Design review: an antibody Fv against a Roseivirga helix-turn-helix domain-containing protein

Target (residues named without a prefix): MSKHNSNLNLQIIPEEQFNSRIDKIEGTLSELLEFVKHINKASVIPNMLTSDQVMEALNIKRWKFDQLIADGELEYIRKGRKIYVPEASIKQYFGIK

Starting Fv (heavy chain H: and light chain L:, each numbered sequentially): VH: EVKLLESGPGLVQPSQTLSLTCTVSGFSLTSYAVSWVRQPPGKGLEWIAAIAGSGRTNYNSALKSRLSINRDTSKSQVFLKMNSLQTEDTAIYFCTRLDGSEEGDYWGPGTMVTVSS VL: DIQMTQSPPSLSASLGDKVTITCQASQDIDTLLAWYQQKPGKAPRQLIRYASTLELGTPSRFSGSGSGRDFSFSISNVASEDIASYYCLQYYPPKTFGAGTKLEIK

Co-folded model of the target and the binder:
């Protein structure tokens, strides 16, 4: 436990008791880690722009935005029906750091 | 007038490396993306790689570990390298300018690559 | 990668028929989809961009529709010169073709 639970400090750990319990904790931990991986991928949104924000920032119309995506000039991250563009990708397109 | 023309070795042996060149004219490589698309005989089209005007690259995920796309913008040439060739890599290889603009797309005539011992 | 499921894989039509080919994307691709025609021994030719916009020189009997994940391509009044294979292509890198549909005239 002390090597395992106190190091994890997952008072975040939702629950359970320990006998075959280590198997339950390992299963729960695996699920938690996968959930955190999904959240961390989704929660890294600062410095991201929506398509509308990119078009406004670059003063371009939708057809040009679509072309930049299709040509691979801009990185994108998809969330449902929306796509987001890293600000760094826009700066790289203009050669700005 | 936009043109693209592929050149390559024709016949290569399994496990060797394929090197293809696309020579373009009528546009700058720094302004447009160029893609490679292949088609095995009697089969469908497969997009495999592209290099954007900025030099940013994208690859078909199934092939990525074997692919490299590069260019020499001063010579208007795009290069495709594919390692560890297998017989199923036998195909016609096209270079293309696949953009969504009103100008439409442009394709080279393709070059046949046969991977055979 | 985004997978494109195209159907049917082959299609036999009489002259003057209307035929419809479909593509389904594994993820939402908005309207970033094109339709291509490839005649035997030739490079493909783009007929439709952005799901529904006809390329210059595309006959008006060709049409496309759809957005999101479900797309259709139709040829009304099929003619003998329409004997070809047809492919959808989704444009979000890495780009992905559908498996193709071979149109034959009976």
């Amino acid at each position: 436990m002390s090597k395992h639970n106190s190091n994890l400090n997952l008072q975040i750990i939702p629950e359970e008791q320990f006998n075959s319990r280590i198997d339950k904790i390992e299963g729960t931990l695996s699920e938690l880690l996968e959930f955190v991986k999904h959240i961390n991928k989704a929660s890294v949104i600062p410095n991201m722009l929506t398509s509308d924000q990119v078009m406004e920032a670059l003063n371009i119309k939708r057809w040009k935005f679509d072309q930049l995506i299709a040509d691979g000039e801009l990185e994108y991250i998809r969330k449902g029906r929306k796509i987001y563009v890293p600000e760094a990708s826009i700066k790289q397109y203009f050669g700005i750091k | 007038e936009v043109k693209l023309l592929e050149s390559g070795p024709g016949l290569v042996q399994p496990s060797q490396t394929l090197s293809l060149t696309c020579t373009v004219s009528g546009f700058s490589l720094t302004s447009y993306a160029v893609s490679w698309v292949r088609q095995p005989p009697g089969k469908g089209l497969e997009w495999i790689a592209a290099i954007a005007g900025s030099g940013r690259t994208n690859y078909n995920s199934a092939l990525k570990s074997r692919l490299s796309i590069n260019r020499d913008t001063s010579k208007s040439q795009v290069f495709l390298k594919m390692n560890s060739l297998q017989t199923e890599d036998t195909a016609i290889y096209f270079c293309t300018r696949l953009d969504g603009s009103e100008e439409g797309d442009y394709w080279g005539p393709g070059t046949m690559v046969t991977v055979s011992s | 990668d985004i997978q494109m499921t195209q159907s049917p894989p082959s299609l036999s039509a009489s002259l003057g028929d209307k035929v419809t080919i479909t593509c389904q994307a594994s993820q939402d691709i908005d309207t970033l989809l094109a339709w291509y025609q490839q005649k035997p021994g030739k490079a493909p030719r783009q007929l439709i961009r952005y799901a529904s916009t006809l390329e210059l020189g595309t006959p008006s009997r060709f049409s496309g529709s759809g957005s999101g994940r479900d797309f259709s391509f139709s040829i009304s009044n099929v003619a003998s010169e329409d004997i070809a294979s047809y492919y959808c292509l989704q444009y979000y890198p890495p780009k992905t073709f559908g498996a193709g549909t071979k149109l034959e005239i009976k």

All structures and binding outcomes here were computed, and none was checked by experiment.

Candidate 1. H:L98E/H:G100L/H:S101T was predicted to bind more tightly than the starting Fv, and replaced it as the reference, the best design so far. In CDR-H3, H:Thr101 rested against Trp63, whereas serine had only grazed Gln67. H:Leu100 brushed Ala70, position 98 stayed marginal to Asp71, and L:Tyr50 gained a hydrogen bond to Asp66. Better coverage of the target helix may have helped, though no single substitution could be credited.

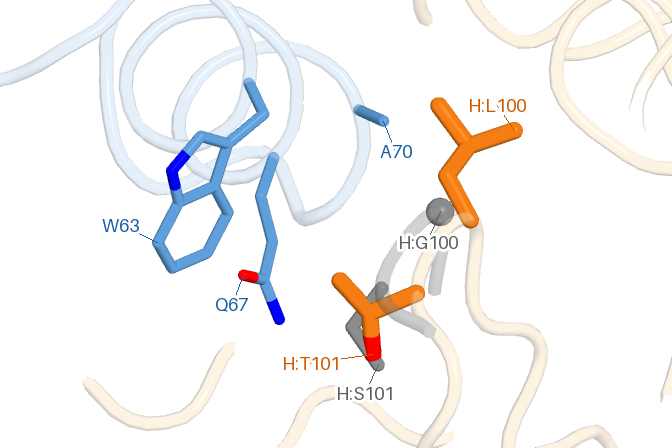
H:S101T and H:G100L near Trp63, Gln67 and Ala70, with old side chains gray, new ones orange and target residues blue. Throughout, dashed lines are the polar contacts of just the one model drawn; the text counts only contacts that most of the models share.

Candidate 2. H:L100W weakened predicted binding and was dropped. Where leucine had just reached Ala70, the indole lay against Gln67, Ala70 and Asp71 and hydrogen-bonded to Asp71. The added contacts did not explain the loss; the large ring may have been awkward to accommodate.

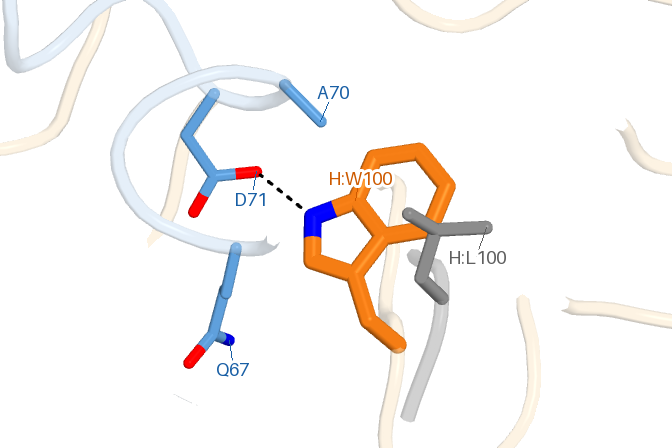
H:L100W beside Gln67, Ala70 and Asp71.

Candidate 3. H:A52R/H:N58L/L:L32N was predicted to bind far more weakly and was discarded. No reliable placement of the Fv emerged, so its contacts were unknown. In the reference, H:Ala52 sat against Glu73, H:Asn58 skimmed Gly72 and L:Leu32 leaned on Asp66. Crowding by arginine in an alanine-sized space was one possible cause.

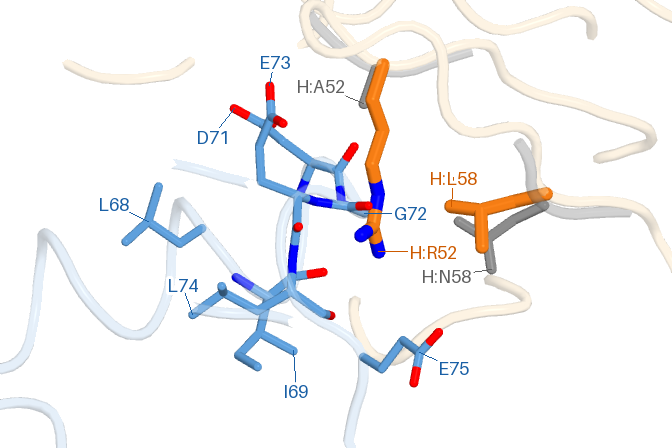
H:A52R and H:N58L overlaid on the reference pose, with target residues including Asp71, Gly72, Glu73 and Glu75.

Candidate 4. With H:G53N/L:Y50F, predicted binding was again far weaker, and the reference stood. The binding geometry was too uncertain to interpret. Phenylalanine lacked the hydroxyl that L:Tyr50 had offered Asp66, while asparagine added a side chain where the H:Gly53 backbone had bonded to Glu73. Either could have been responsible.

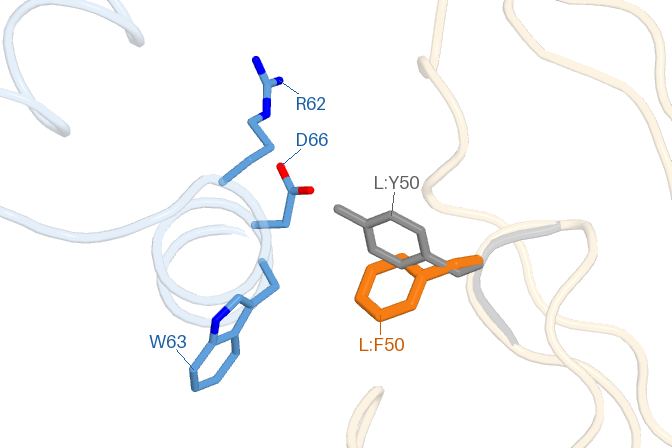
L:Y50F overlaid on the reference pose near Arg62, Trp63 and Asp66.

Candidate 5. H:E98L/H:L100I was predicted to bind more tightly and became the reference. Contacts hardly changed, with position 98 still at the edge of Asp71 and position 100 at the edge of Ala70. Restoring H:Leu98 removed a negative charge near Asp71, and β-branched isoleucine may have steadied the loop, but both explanations were conjecture.

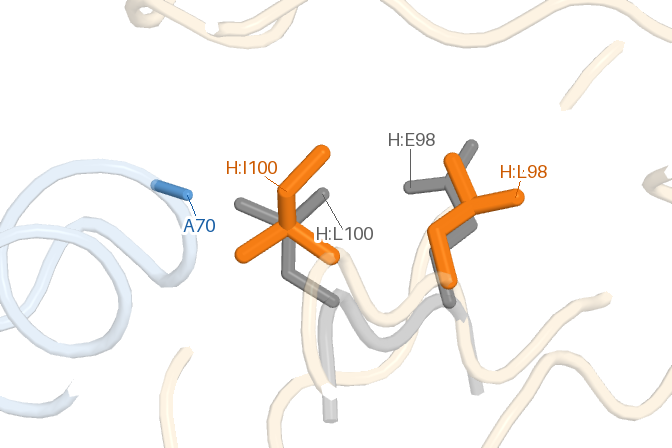
H:L100I and H:E98L, with Ala70 drawn.

Candidate 6. H:L98N/L:D28E left predicted binding about the same and was not adopted. H:Asn98 lost the faint contact with Asp71. In CDR-L1, L:Glu28 kept the backbone hydrogen bond to Arg78 and the salt bridge to Arg81, but lay along Arg78 instead of pairing with its charge. H:Thr101 gained a hydrogen bond to Gln67 and L:Tyr92 lost its packing with Arg78, so small changes may have cancelled.

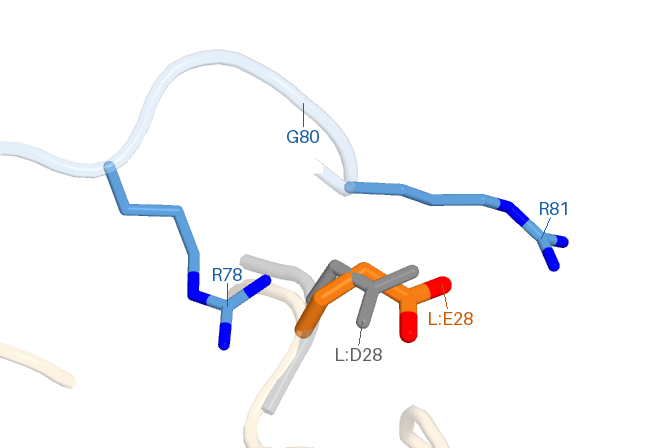
L:D28E beside Arg78, Gly80 and Arg81.

Candidate 7. H:R56Q/H:N58H was predicted to bind about as tightly as the reference, which stayed. In CDR-H2, H:Arg56 had formed a salt bridge with Glu75 and a hydrogen bond to the Gly72 backbone. Glutamine bonded to the Glu73 backbone instead, and H:His58, closer than the asparagine had been, took over the bond to Gly72. Neutral donors apparently could stand in for the charge pair.

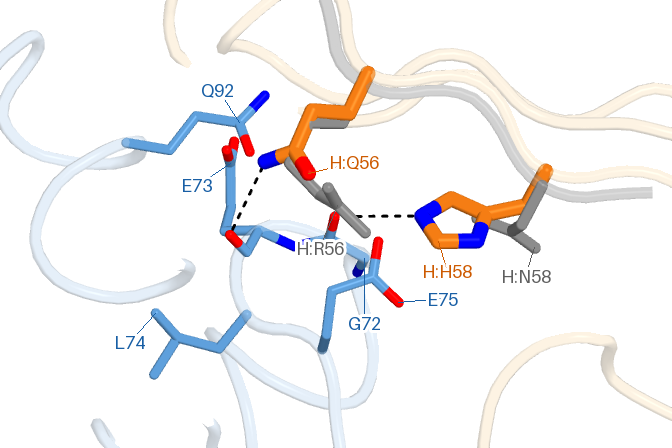
H:R56Q and H:N58H near Gly72, Glu73 and Glu75.

Candidate 8. L:D30A/L:Y91L/L:P93R was set aside with much weaker predicted binding. L:Ala30 gave up a salt bridge to Arg78, and L:Leu91 only skimmed Ala70, which the tyrosine had covered. L:Arg93 kept the backbone bond to Tyr76 and bonded to the backbones of Ile69 and Leu74, but lost proline's fit against Ile69 and Ala70. The new polar contacts seemed poor compensation for these combined losses.

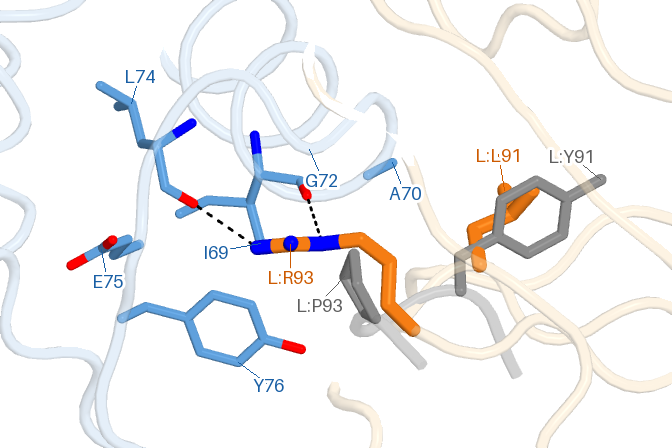
L:P93R and L:Y91L with Ile69, Ala70, Leu74 and Tyr76.

Candidate 9. L:D28Y tightened predicted binding and was carried forward as the reference. Tyrosine surrendered aspartate's salt bridges to Arg78 and Arg81, kept the backbone bond to Arg78, and lay against both arginines, while L:Tyr92 lost its packing with Arg78. Aromatic rings can stack with guanidinium groups at less desolvation cost than a carboxylate pays, which may have explained the gain.

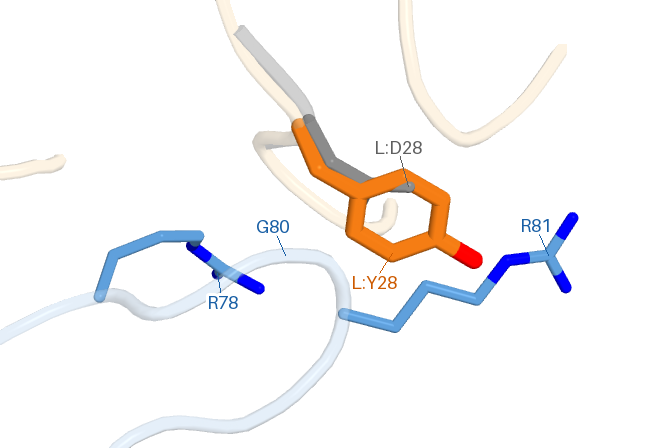
L:D28Y beside Arg78, Gly80 and Arg81.

Candidate 10. L:Y28D/L:L32F was predicted to bind more weakly and was not kept. L:Asp28 recovered the Arg81 salt bridge but no longer lay along Arg78, and L:Asp30 lost its salt bridge to that arginine. L:Phe32 reached Ala70 as well as Asp66. Undoing the previous gain could have accounted for the result, leaving phenylalanine's own effect unknown.

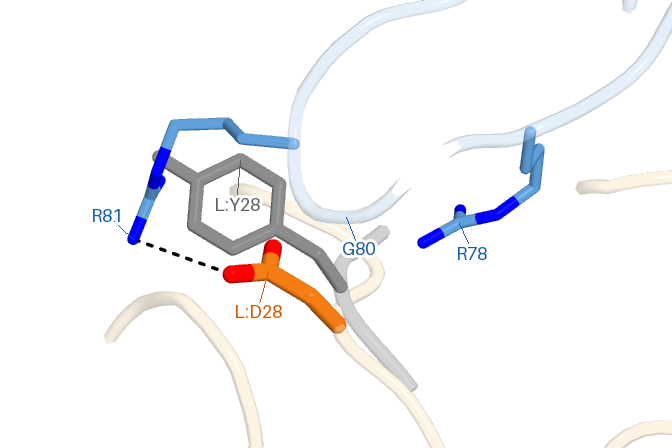
L:Y28D near Arg78, Gly80 and Arg81.

Candidate 11. Predicted binding weakened with L:K95R, so lysine stayed. In CDR-L3, arginine preserved the hydrogen bond to the Ala70 backbone, pressed against that residue and added a salt bridge to Asp71. Nothing in these contacts accounted for the decline, though the broader guanidinium may have been costly to bury.

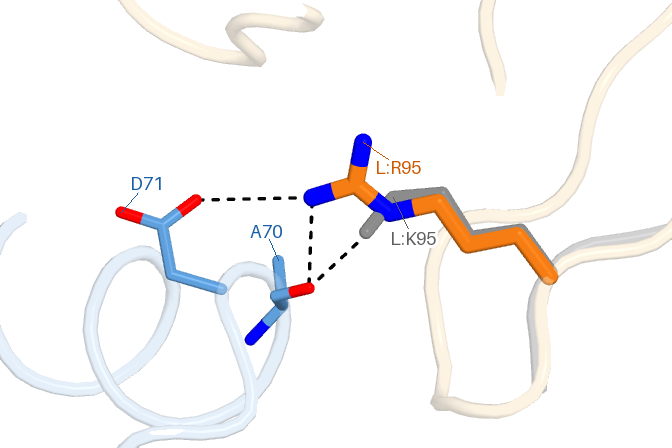
L:K95R beside Ala70 and Asp71.

Candidate 12. H:R56N/L:Y91L made no appreciable difference to predicted binding, and the reference was unchanged. H:Asn56 lost the Glu75 salt bridge but bonded to the backbones of Gly72 and Glu73. L:Leu91 loosened the contact with Ala70, while H:Ile100 settled against Asp66 and Gln67. Tolerance of L:Y91L here suggested that the other substitutions had driven the loss in candidate 8.

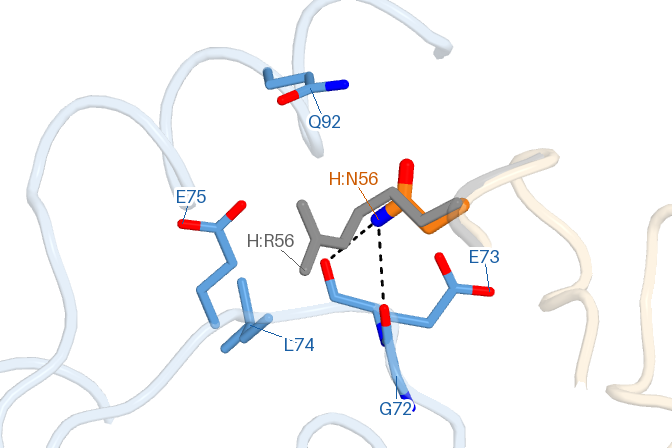
H:R56N near Gly72, Glu73 and Glu75.

Candidate 13. H:S54H/H:L98H/L:Y50W was predicted to bind more weakly and was passed over. H:His54 retained serine's hydrogen bonds to Glu73 and added contact with the target's Tyr93, while H:His98 remained peripheral to Asp71. L:Trp50 still touched Asp66 but no longer hydrogen-bonded to it. As in candidate 4, losing that hydroxyl was a plausible cause, though it was never tested alone.

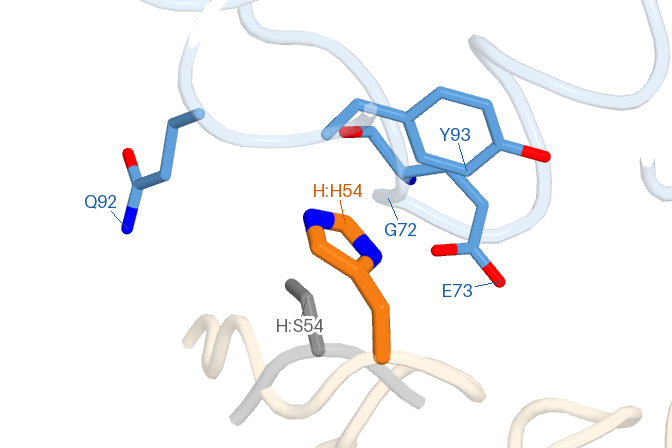
H:S54H with Gly72, Glu73, Gln92 and Tyr93 of the target.

Candidate 14. L:P93V alone was predicted to bind far more weakly and was rejected. Proline had nestled against Ile69 and Ala70 with its backbone bonded to Tyr76. Valine lost those interactions and touched Tyr76 and Arg78 in a shifted pose, in which L:Tyr28 also lost its hold on Arg78. The rigid proline ring probably both filled this site and shaped CDR-L3, consistent with candidate 8.

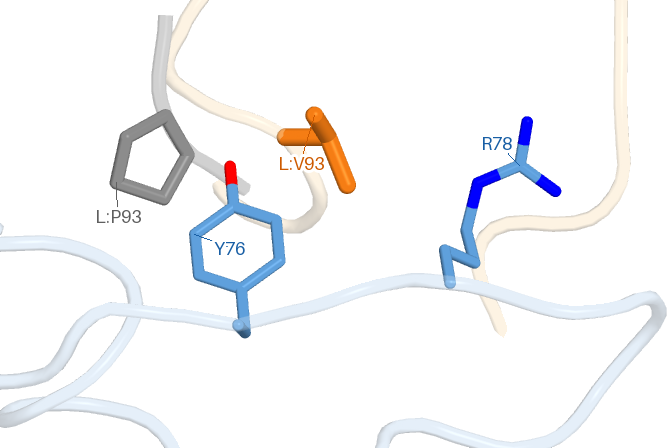
L:P93V near Tyr76 and Arg78, with the reference Fv overlaid on the new pose.

Candidate 15. H:R56E/H:T101L/L:Y28T produced much weaker predicted binding and went no further. H:Glu56 bonded to Gln92 but put a negative charge beside Glu75, arginine's former partner. H:Leu101 touched Trp63 and Gln67 as threonine had, and L:Thr28 held Arg78 but not Arg81. Since neutral residues had been tolerated at heavy position 56, repulsion was a likely contributor, alongside the lost aromatic ring.

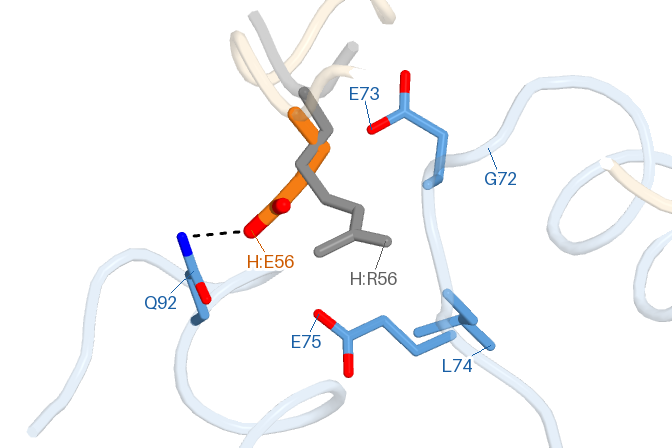
H:R56E near Gly72, Glu73, Glu75 and Gln92.

Candidate 16. H:S54G was predicted to bind about equally well and did not displace the reference. Glycine kept the backbone hydrogen bond to Glu73 without serine's side-chain bond. H:Arg56 loosened its contacts with Gly72 and Glu73, while H:Ala52 gained contact with Gly72. The serine hydroxyl therefore appeared dispensable.

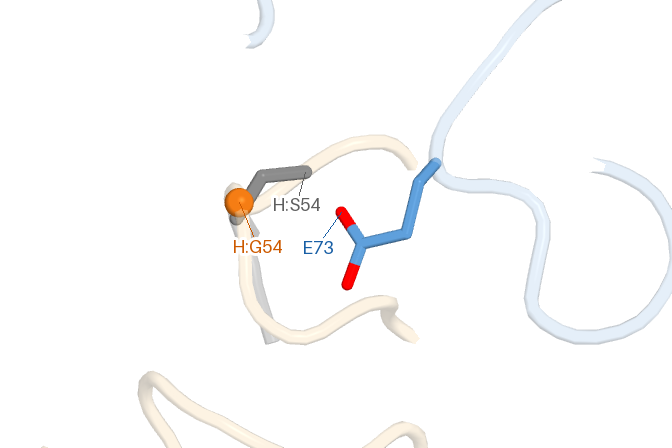
H:S54G beside Glu73.

Candidate 17. For H:N58S/L:Y28P/L:Y92P, predicted binding was far weaker, and the reference was retained. L:Pro92 still met Ile69 and Tyr76 but lost tyrosine's reach to Ile83 and hydrogen bond to Arg78. L:Pro28 kept its backbone bond to Arg78 but packed against Gly80 and Arg81, and H:Ser58 lost a marginal contact with Gly72. The L:Asp30 salt bridge also disappeared, so a poorer grip around Arg78 probably contributed.

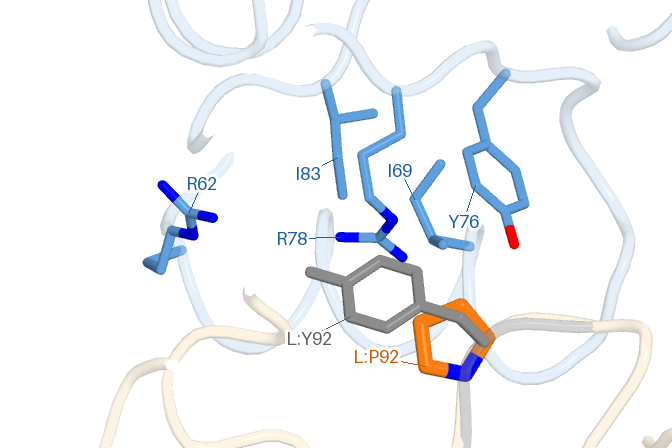
L:Y92P with Arg62, Ile69, Tyr76, Arg78 and Ile83.

The best design was candidate 9, which differed from the start by H:G100I/H:S101T/L:D28Y. It had a confidently modelled interface and was predicted to bind far more tightly than the starting Fv.

Final Fv: VH: EVKLLESGPGLVQPSQTLSLTCTVSGFSLTSYAVSWVRQPPGKGLEWIAAIAGSGRTNYNSALKSRLSINRDTSKSQVFLKMNSLQTEDTAIYFCTRLDITEEGDYWGPGTMVTVSS VL: DIQMTQSPPSLSASLGDKVTITCQASQYIDTLLAWYQQKPGKAPRQLIRYASTLELGTPSRFSGSGSGRDFSFSISNVASEDIASYYCLQYYPPKTFGAGTKLEIK

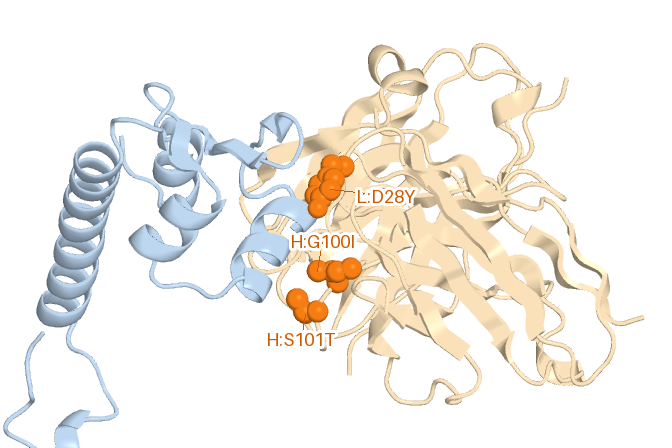
The final complex, with the target pale blue, the Fv pale orange and side chains that differ from the start as orange spheres.

The predictions favored a light chain fitted closely to the surface formed by Ile69, Ala70, Tyr76 and Ile83. L:Pro93 had the clearest support, with L:Tyr92 spanning the neighboring hydrophobic patch and L:Lys95 preferred to arginine at the Ala70 backbone. Against Arg78 and Arg81, they favored aromatic L:Tyr28 over an acid, with L:Asp30 supplying a nearby negative charge. Along the helix, the best design placed the L:Tyr50 hydroxyl and L:Leu32 at Asp66, and H:Thr101 against Trp63 and Gln67, with moderately sized H:Ile100 alongside. These last choices rested on combined substitutions.

At the acidic loop around Glu73, the predictions favored backbone hydrogen bonds from H:Gly53 and H:Ser54, and a positive or neutral donor at heavy position 56. They weighed against replacing L:Pro93 or putting tryptophan at heavy position 100. Less certainly, they disfavored an acid facing Glu75, larger residues at heavy positions 52 and 53, and removing the tyrosines at light positions 50 and 92. Extra contacts or salt bridges alone were no assurance of tighter predicted binding.